# Reading a minibinder's interface with IagB

The target is invasion protein IagB from Burkholderiales, or possibly one domain of it.

Target sequence: MKKLLAFVILASVSLQSWGYCFKEAAKRYSVDESLLRAIAKTENASFDPNLVRTSKEGWEFMGLMMVSSIWLPELKKFGIDRERLLEPCVNVNVGAWVLADGMHKYGRTWKAVGAYNTGKYSKDDDAQMRYINKVWKNLHGVNR

The binding site is mostly helical, with a hydrophobic patch beside a short loop and charged residues along its edges. The binder is a 64-residue minibinder with an N-terminal loop and three helices.

Starting design: LFLPLYYLGYSEEEAKELYKEVKKMGGKTAKEKMKAQAKVGERKNMKEQGLDPDNPEDVKKFDE

Structure prediction before any mutation:
């Protein structure tokens, strides 16, 4: 009875967040789990795995990590089409991979975090700084 | 507003080393510090792959 009750409590917490997906993806791509969660909260505060937004230029941003459709040609090489990209854990793993790609370029730095939003080669430093500040606020608030 | 490196996976010792290198580049604003940190990080990643960050051919190779 005590073990079953503790399992139910832990399972309920896990069902409200894709916690194991963030932990596993962070481990796989050698990024900080709290940072990855803070990026997800910045991109998708409701944690809606079906969220899709379209820019004026026609780029889509999809899922828990709001992964850009610009990645779809590369993702097809790994068997990830648009439908699969919306799967919660696939989306989180791709988001971690994108963050790690920016860190490959810029190192483990806040510029790599800004680049998650703007793209790795953007010269819009102000947009990167605004994004970094949003991620920082969500990272700080996660401990509350 | 200064953002700590610990959320980027740095130990205290690694962070001290990064700050020393960033200070050599002389950024004063938060944006300048961000760009200086990124330059130090890029150079470190290149060196870890055996690439010379001061060699343009190696920079092209790193960027693929």
């Amino acid at each position: 009875m005590k073990k079953l009750l503790a399992f139910v409590i832990l399972a309920s917490v896990s069902l409200q967040s894709w916690g194991y997906c963030f932990k596993e993806a962070a481990k796989r791509y050698s990024v900080d789990e709290s940072l990855l969660r803070a990026i997800a909260k910045t991109e998708n505060a409701s944690f809606d795995p079906n969220l899709v937004r379209t820019s004026k230029e026609g780029w889509e941003f999809m899922g828990l990590m709001m992964v850009s459709s610009i990645w779809l040609p590369e993702l097809k090489k790994f068997g990830i089409d648009r439908e699969r990209l919306l799967e919660p854990c696939v989306n989180v793993n791709v988001g971690a991979w994108v963050l790690a790609d920016g860190m490959h370029k810029y190192g483990r730095t806040w510029k790599a975090v800004g680049a998650y939003n703007t793209g790795k080669y953007s010269k819009d430093d102000d947009a990167q700084m605004r994004y970094i500040n949003k991620v920082w606020k969500n990272l700080h608030g996660v401990n509350r | 507003l200064f953002l700590p490196l610990y959320y980027l996976g740095y130990s205290e010792e690694e962070a001290k080393e990064l700050y020393k290198e960033v200070k050599k580049m002389g950024g004063k604003t938060a944006k300048e510090k961000m760009k200086a940190q990124a330059k130090v990080g890029e150079r470190k990643n290149m060196k870890e792959q055996g690439l010379d960050p001061d060699n343009p051919e190696d920079v092209k190779k790193f960027d693929e």

Initially, the binder's loop lies against target Trp110, Ile132 and Trp136, while its second helix runs from target Asp125 and Met129 toward His104 and Lys105. All structures and binding outcomes here are computed; none is measured.

## Gly41Asn

With Gly41Asn introduced, predicted affinity falls sharply. Gly41, in the binder's second helix, just grazes target Tyr106 and Gly107, and the variant cannot be placed reliably. There may be too little room for a side chain. The starting design stays.

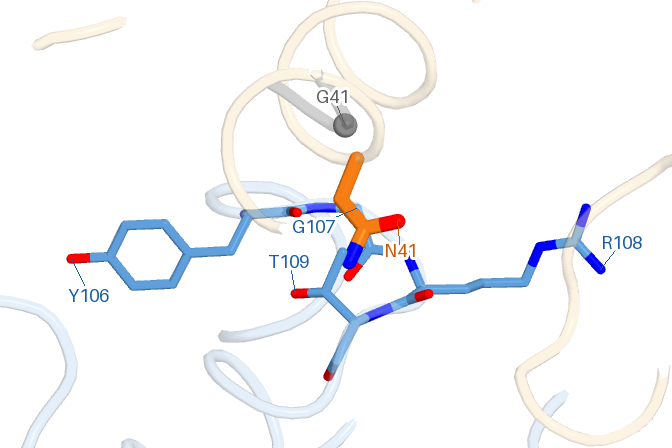
Gly41Asn overlaid on the earlier pose, with the old residue gray, the new orange, and target Tyr106, Gly107, Arg108 and Thr109 blue. These views use one predicted model apiece and draw its polar contacts as dashes; a bond that most other predictions lack is treated as absent in the text.

## Tyr10Glu

Taken on its own, Tyr10Glu appears binding-neutral in the prediction and is not kept. The binder's loop tyrosine packs against target Arg108 and hydrogen-bonds to its backbone; glutamate retains only the packing. Binder Tyr7 and Leu8 also lose contacts, perhaps offset by a new hydrogen bond from binder Gln49 to target His104.

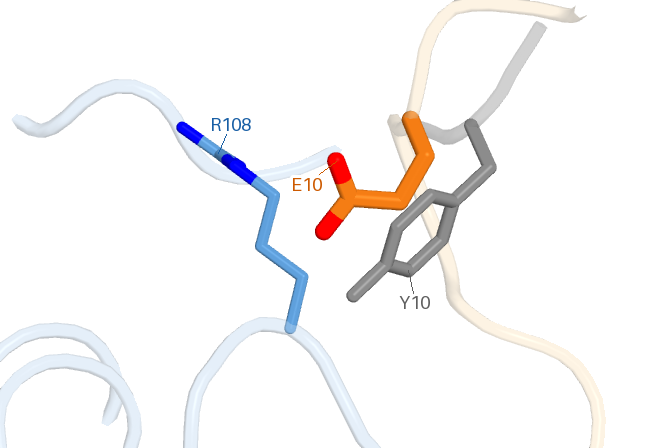
Tyr10Glu beside target Arg108.

## Lys35Ala/Phe62Trp

According to the prediction, the Lys35Ala/Phe62Trp variant binds worse than the starting design. Binder Lys35 forms a salt bridge with target Asp125, which alanine cannot supply, and Phe62, in the third helix, rests against target His104 and Lys105. The variant's placement is uncertain, and either replacement could be responsible.

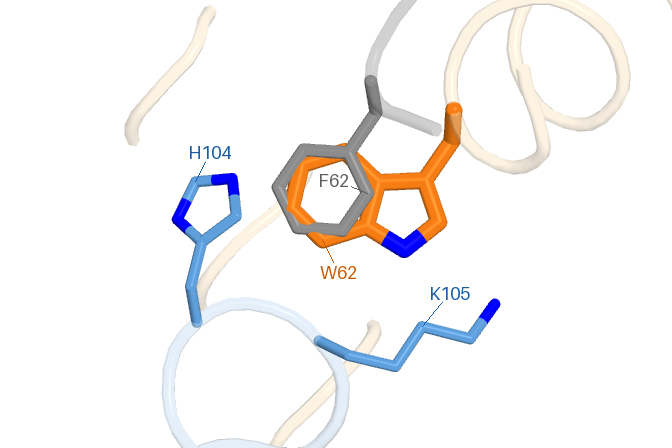
Phe62Trp with target His104 and Lys105.

## Leu3Tyr

The binder with Leu3Tyr is predicted to outbind the starting design and becomes the best design so far. Leucine in this loop position touches target Trp110, Ile132 and Trp136. Tyrosine keeps those partners, adds packing and a hydrogen bond with target Asn133, and gains a backbone hydrogen bond to Trp110. A ring tipped with a hydroxyl plausibly suits a hydrophobic patch with a polar rim.

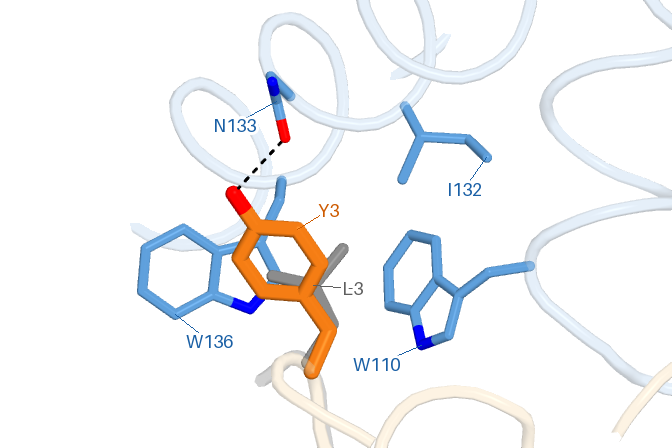
Leu3Tyr among target Trp110, Ile132, Asn133 and Trp136.

## Leu5Phe

With Leu5Phe introduced, modelled affinity drops, so leucine stays. This binder loop residue only brushes target Arg108, and phenylalanine finds no lasting contact. So small a change in contacts does not readily explain the loss.

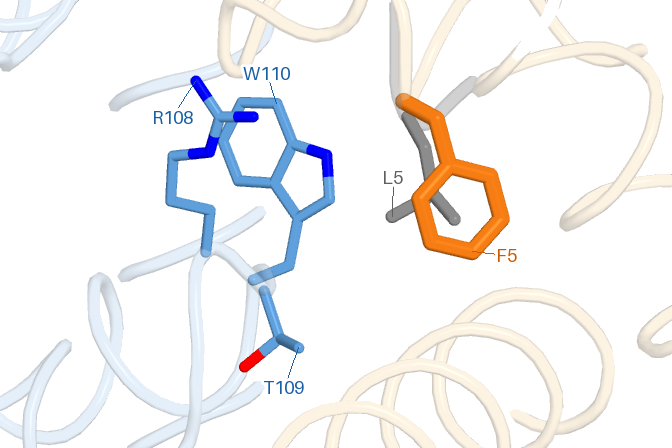
Leu5Phe near target Arg108, Thr109 and Trp110.

## Gln37Val

By itself, Gln37Val is predicted to disfavor binding. Glutamine in the binder's second helix lies against target Thr109, whereas the valine design has no dependable bound arrangement. Valine is shorter, nonpolar and less comfortable in helices, any of which might matter.

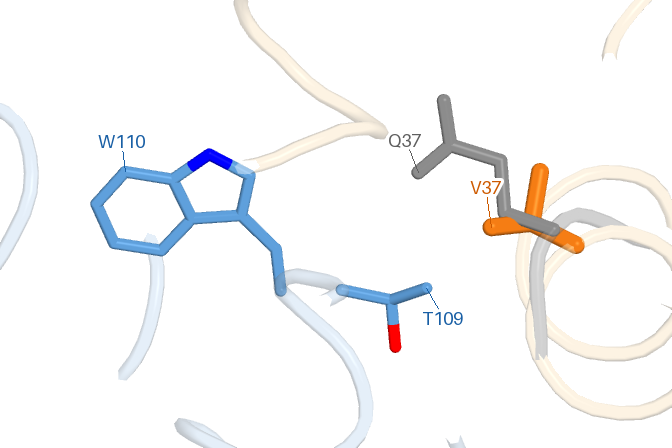
Gln37Val beside target Thr109 and Trp110.

## Phe2Lys/Glu42Ile

The prediction has Phe2Lys/Glu42Ile binding far worse than the best design so far. Binder Phe2 contacts target Met129, and binder Glu42 forms a salt bridge with target Lys105. The variant, which cannot be positioned with confidence, puts charge into a hydrophobic contact and removes it from an ionic one. Their costs cannot be separated.

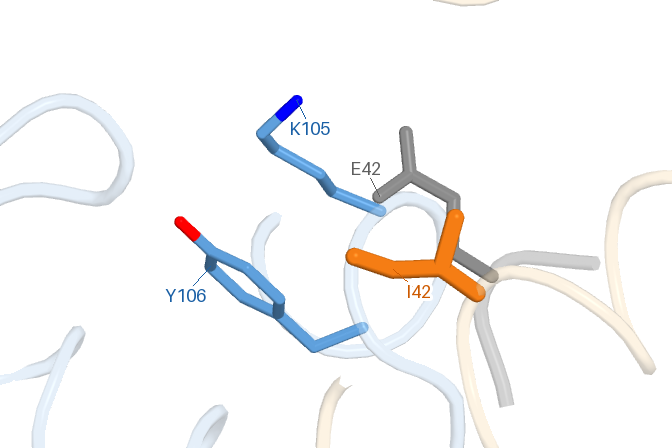
Glu42Ile with target Lys105 and Tyr106.

## Ala30Pro

The binder with Ala30Pro is expected to outbind the best design so far, and the replacement is carried forward with Tyr3. Either residue at this second-helix position only skims target Met129, and binder Glu14 loses its salt bridge to target Arg108. The contacts do not explain the gain; proline may help by restricting the local backbone.

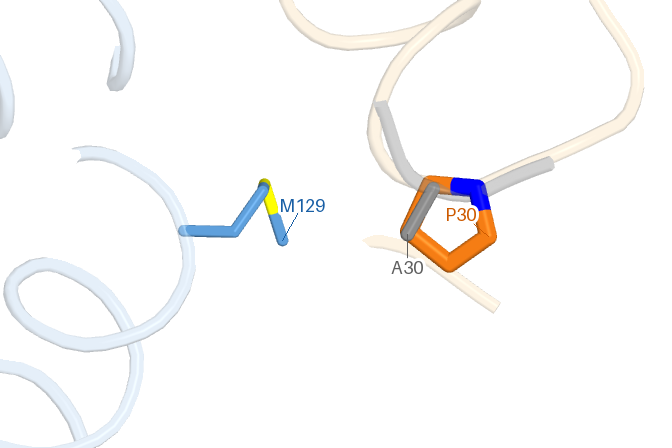
Ala30Pro near target Met129.

## Phe2Val

Once Phe2Val is introduced, computed affinity declines. The binder's phenylalanine now lies against target Trp110 and Met129, while valine holds no stable contact, although binder Gly9 gains a backbone hydrogen bond to target Arg108. A large aromatic side chain may serve this end of the loop better.

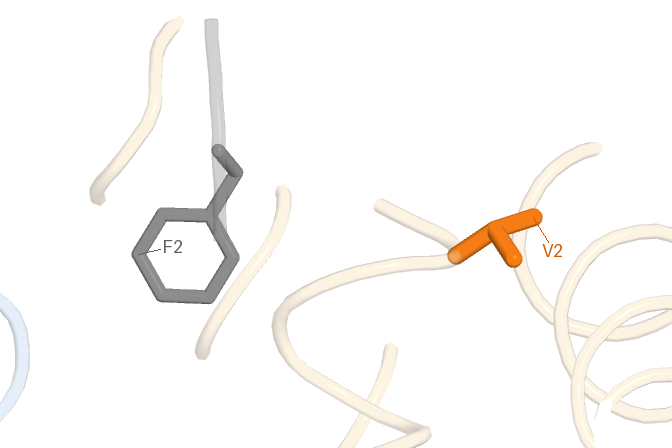
Phe2Val, with the earlier binder overlaid on the new pose and no target residue close enough to draw.

## Ala38Leu

Taken alone, Ala38Leu appears to disfavor binding strongly in the prediction. Alanine's methyl group, on the binder's second helix, fits against target Tyr106 and Lys111. No convincing complex emerges with leucine, suggesting that extra bulk keeps the helix from seating.

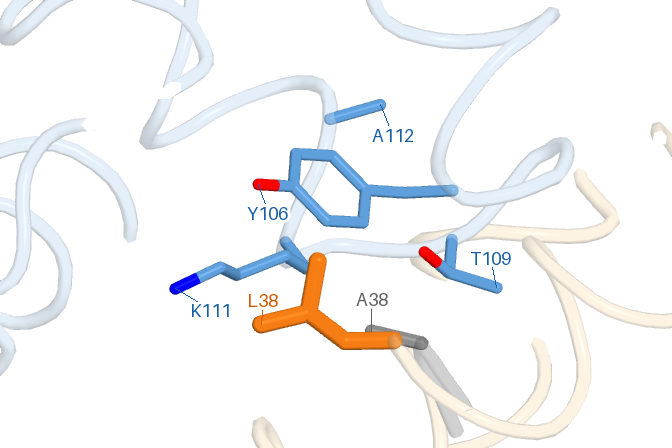
Ala38Leu overlaid on the earlier pose, with target Tyr106, Thr109, Lys111 and Ala112.

## Tyr3Ile

According to the prediction, the Tyr3Ile variant binds worse than the best design so far. Isoleucine retains only the packing against target Trp110, giving up Ile132, Asn133 and Trp136. Binder Phe2 and Pro4 also lose contacts with Trp110, so tyrosine seems to help position its neighbors.

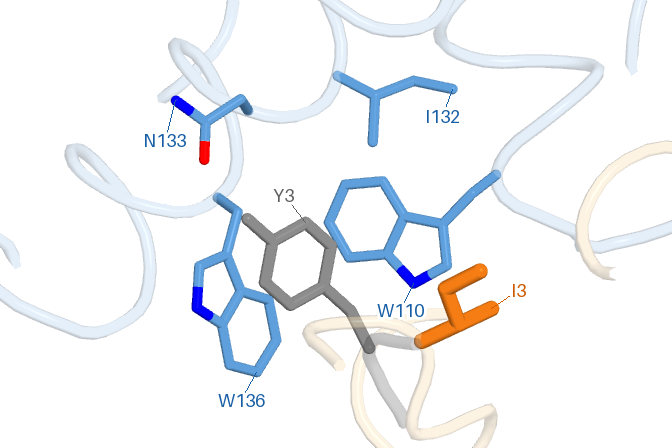
Tyr3Ile with target Trp110, Ile132, Asn133 and Trp136.

## Tyr10Asp

The binder with Tyr10Asp underperforms the best design so far in modelled binding. Aspartate loses tyrosine's hold on target Arg108, and binder Phe2 and Tyr3 shed contacts too. Since glutamate is tolerated in the starting design, short reach is a likelier problem than negative charge.

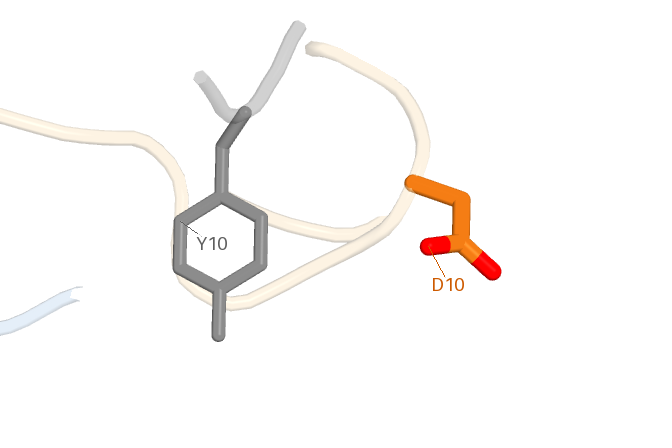
Tyr10Asp, with the earlier binder overlaid on the new pose and no target residue near enough to show.

## Leu18Met/Gln37Glu

With Leu18Met/Gln37Glu introduced, predicted affinity rises greatly, and both replacements join Tyr3 and Pro30. In the binder's first helix, Met18 lightly touches target Thr109, where leucine has no persistent contact. Glu37 lies against Thr109 as glutamine does. Elsewhere, binder Leu8 gains packing with target Val113, and binder Lys35 with target Asp125. The whole interface may settle more closely, but neither replacement can be credited alone.

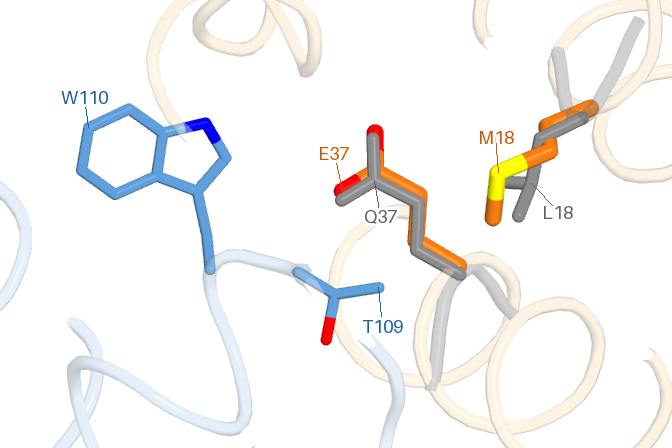
Leu18Met/Gln37Glu near target Thr109 and Trp110.

## Gly41Arg

On its own, Gly41Arg is predicted to disfavor binding heavily. Binder Gly41 sits just within reach of target Tyr106, Gly107 and Thr109, and arginine leaves the binding mode unresolved. As with asparagine, the likely difficulty is space: a residue with little contact can matter because it allows close approach.

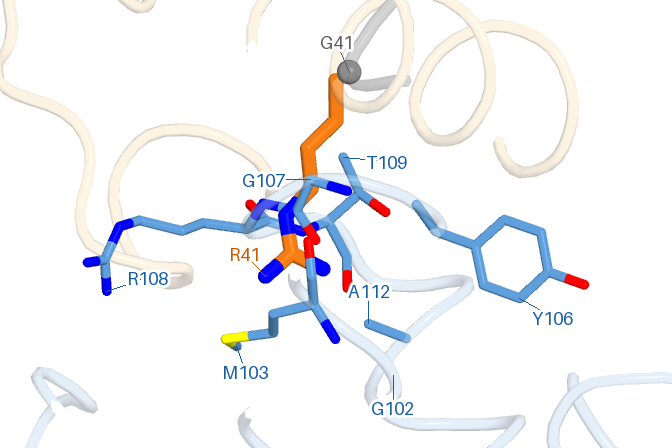
Gly41Arg overlaid on the earlier pose, with target residues including Met103, Tyr106, Gly107 and Thr109.

## Phe2Trp

In the prediction, the Phe2Trp variant binds about as well as the best design so far, and phenylalanine stays. Binder Phe2 contacts target Trp110, Met129 and Ile132, yet tryptophan keeps no consistent partner. Valine also loses contact but fares worse, so contacts alone do not explain this position.

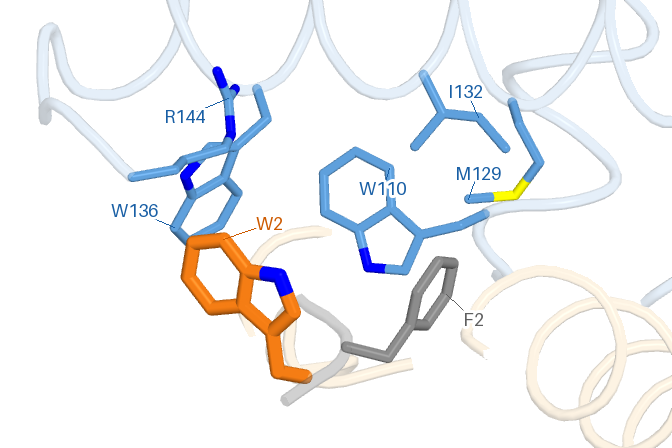
Phe2Trp with target Trp110, Met129, Ile132, Trp136 and Arg144.

## Ala38Glu

The binder with Ala38Glu falls far short of the best design so far in computed binding. Alanine nestles against target Tyr106 and Lys111. Glutamate could in principle pair with that lysine, but the variant has no reliable placement. Together with leucine, this points to a size limit.

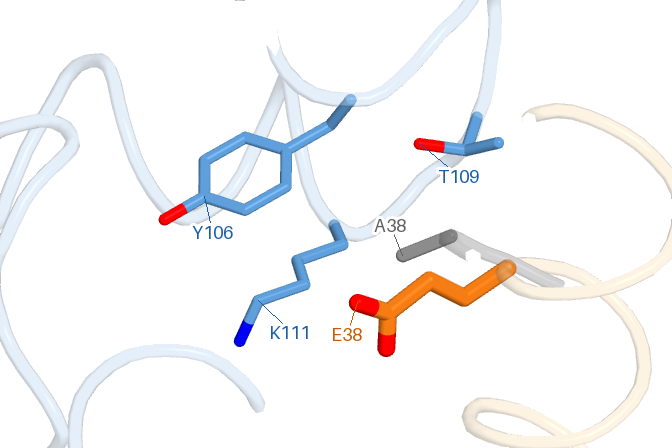
Ala38Glu beside target Tyr106, Thr109 and Lys111.

## Tyr3Leu/Leu5Phe

With Tyr3Leu/Leu5Phe introduced, expected affinity falls. Binder Leu3 keeps none of tyrosine's contacts, Phe5 only grazes target Arg108 and Thr109 in place of leucine's packing against Thr109, and binder Phe2 and Leu8 lose contacts. Both replacements may contribute, since earlier single comparisons favor Tyr3 and Leu5.

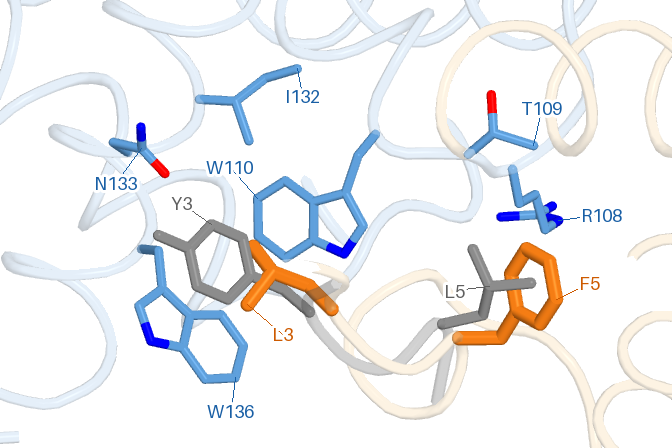
Tyr3Leu/Leu5Phe with target Arg108, Thr109, Trp110, Ile132, Asn133 and Trp136.

## Leu8Phe

Taken on its own, Leu8Phe appears to weaken predicted binding. This binder loop leucine contacts target Leu35, Arg108, Thr109, Trp110 and Val113. Phenylalanine gains a backbone hydrogen bond to Arg108 but loses Val113, while binder Phe2 and Tyr3 give up contacts. The ring may fit only by shifting the loop.

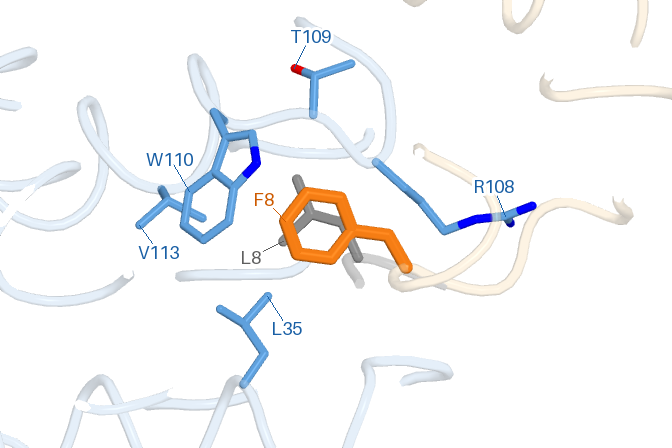
Leu8Phe among target Leu35, Arg108, Thr109, Trp110 and Val113.

## Glu37Lys/Asn45Ser

According to the prediction, the Glu37Lys/Asn45Ser variant binds much worse than the best design so far. Lysine reverses the charge beside target Thr109, and serine may be too short to reproduce binder Asn45's hydrogen bonds to the backbone of target Met103 and His104. The bound arrangement is uncertain, as is each replacement's share of the loss.

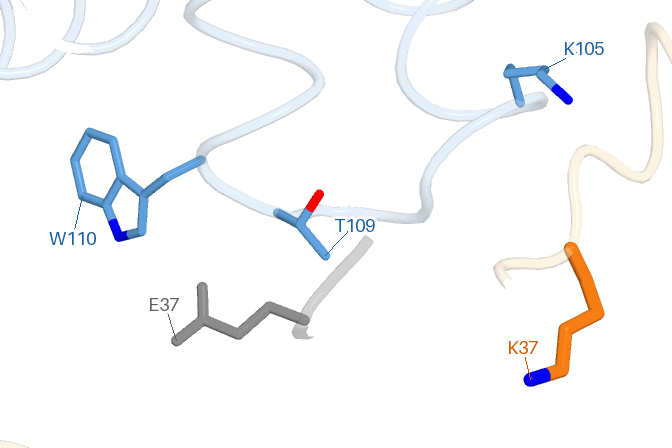
Glu37Lys overlaid on the earlier pose, with target Lys105, Thr109 and Trp110.

## What IagB wants from a binder

The best design overall carries Leu3Tyr/Leu18Met/Ala30Pro/Gln37Glu. It has a confidently modelled interface and is predicted to bind far better than the start.

Final sequence: LFYPLYYLGYSEEEAKEMYKEVKKMGGKTPKEKMKAEAKVGERKNMKEQGLDPDNPEDVKKFDE

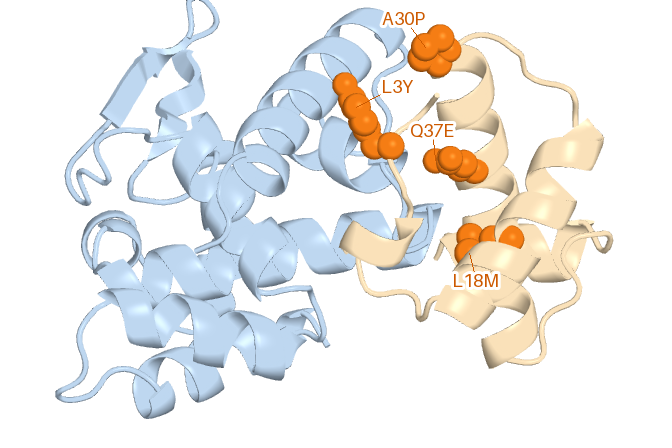
The final complex, with the target pale blue, the binder pale orange and the side chains that differ from the start as orange spheres.

In the binder's N-terminal loop, the predictions favor hydrophobic side chains around target Trp110, especially a tyrosine at position 3 that also hydrogen-bonds to target Asn133. They prefer an aromatic residue at binder position 2, leucine over phenylalanine at 5 and 8, and enough length at 10 to reach target Arg108.

Along the binder's second helix, they favor small residues, Ala38 and Gly41, opposite target Tyr106. They also favor Pro30, and Glu37 together with Met18 in the first helix. The salt bridges from binder Lys35 and Glu42 and the hydrogen bonds from Asn45 look worth keeping, although that evidence comes only from paired replacements. Above all, the predictions argue against adding bulk at binder positions 38 and 41.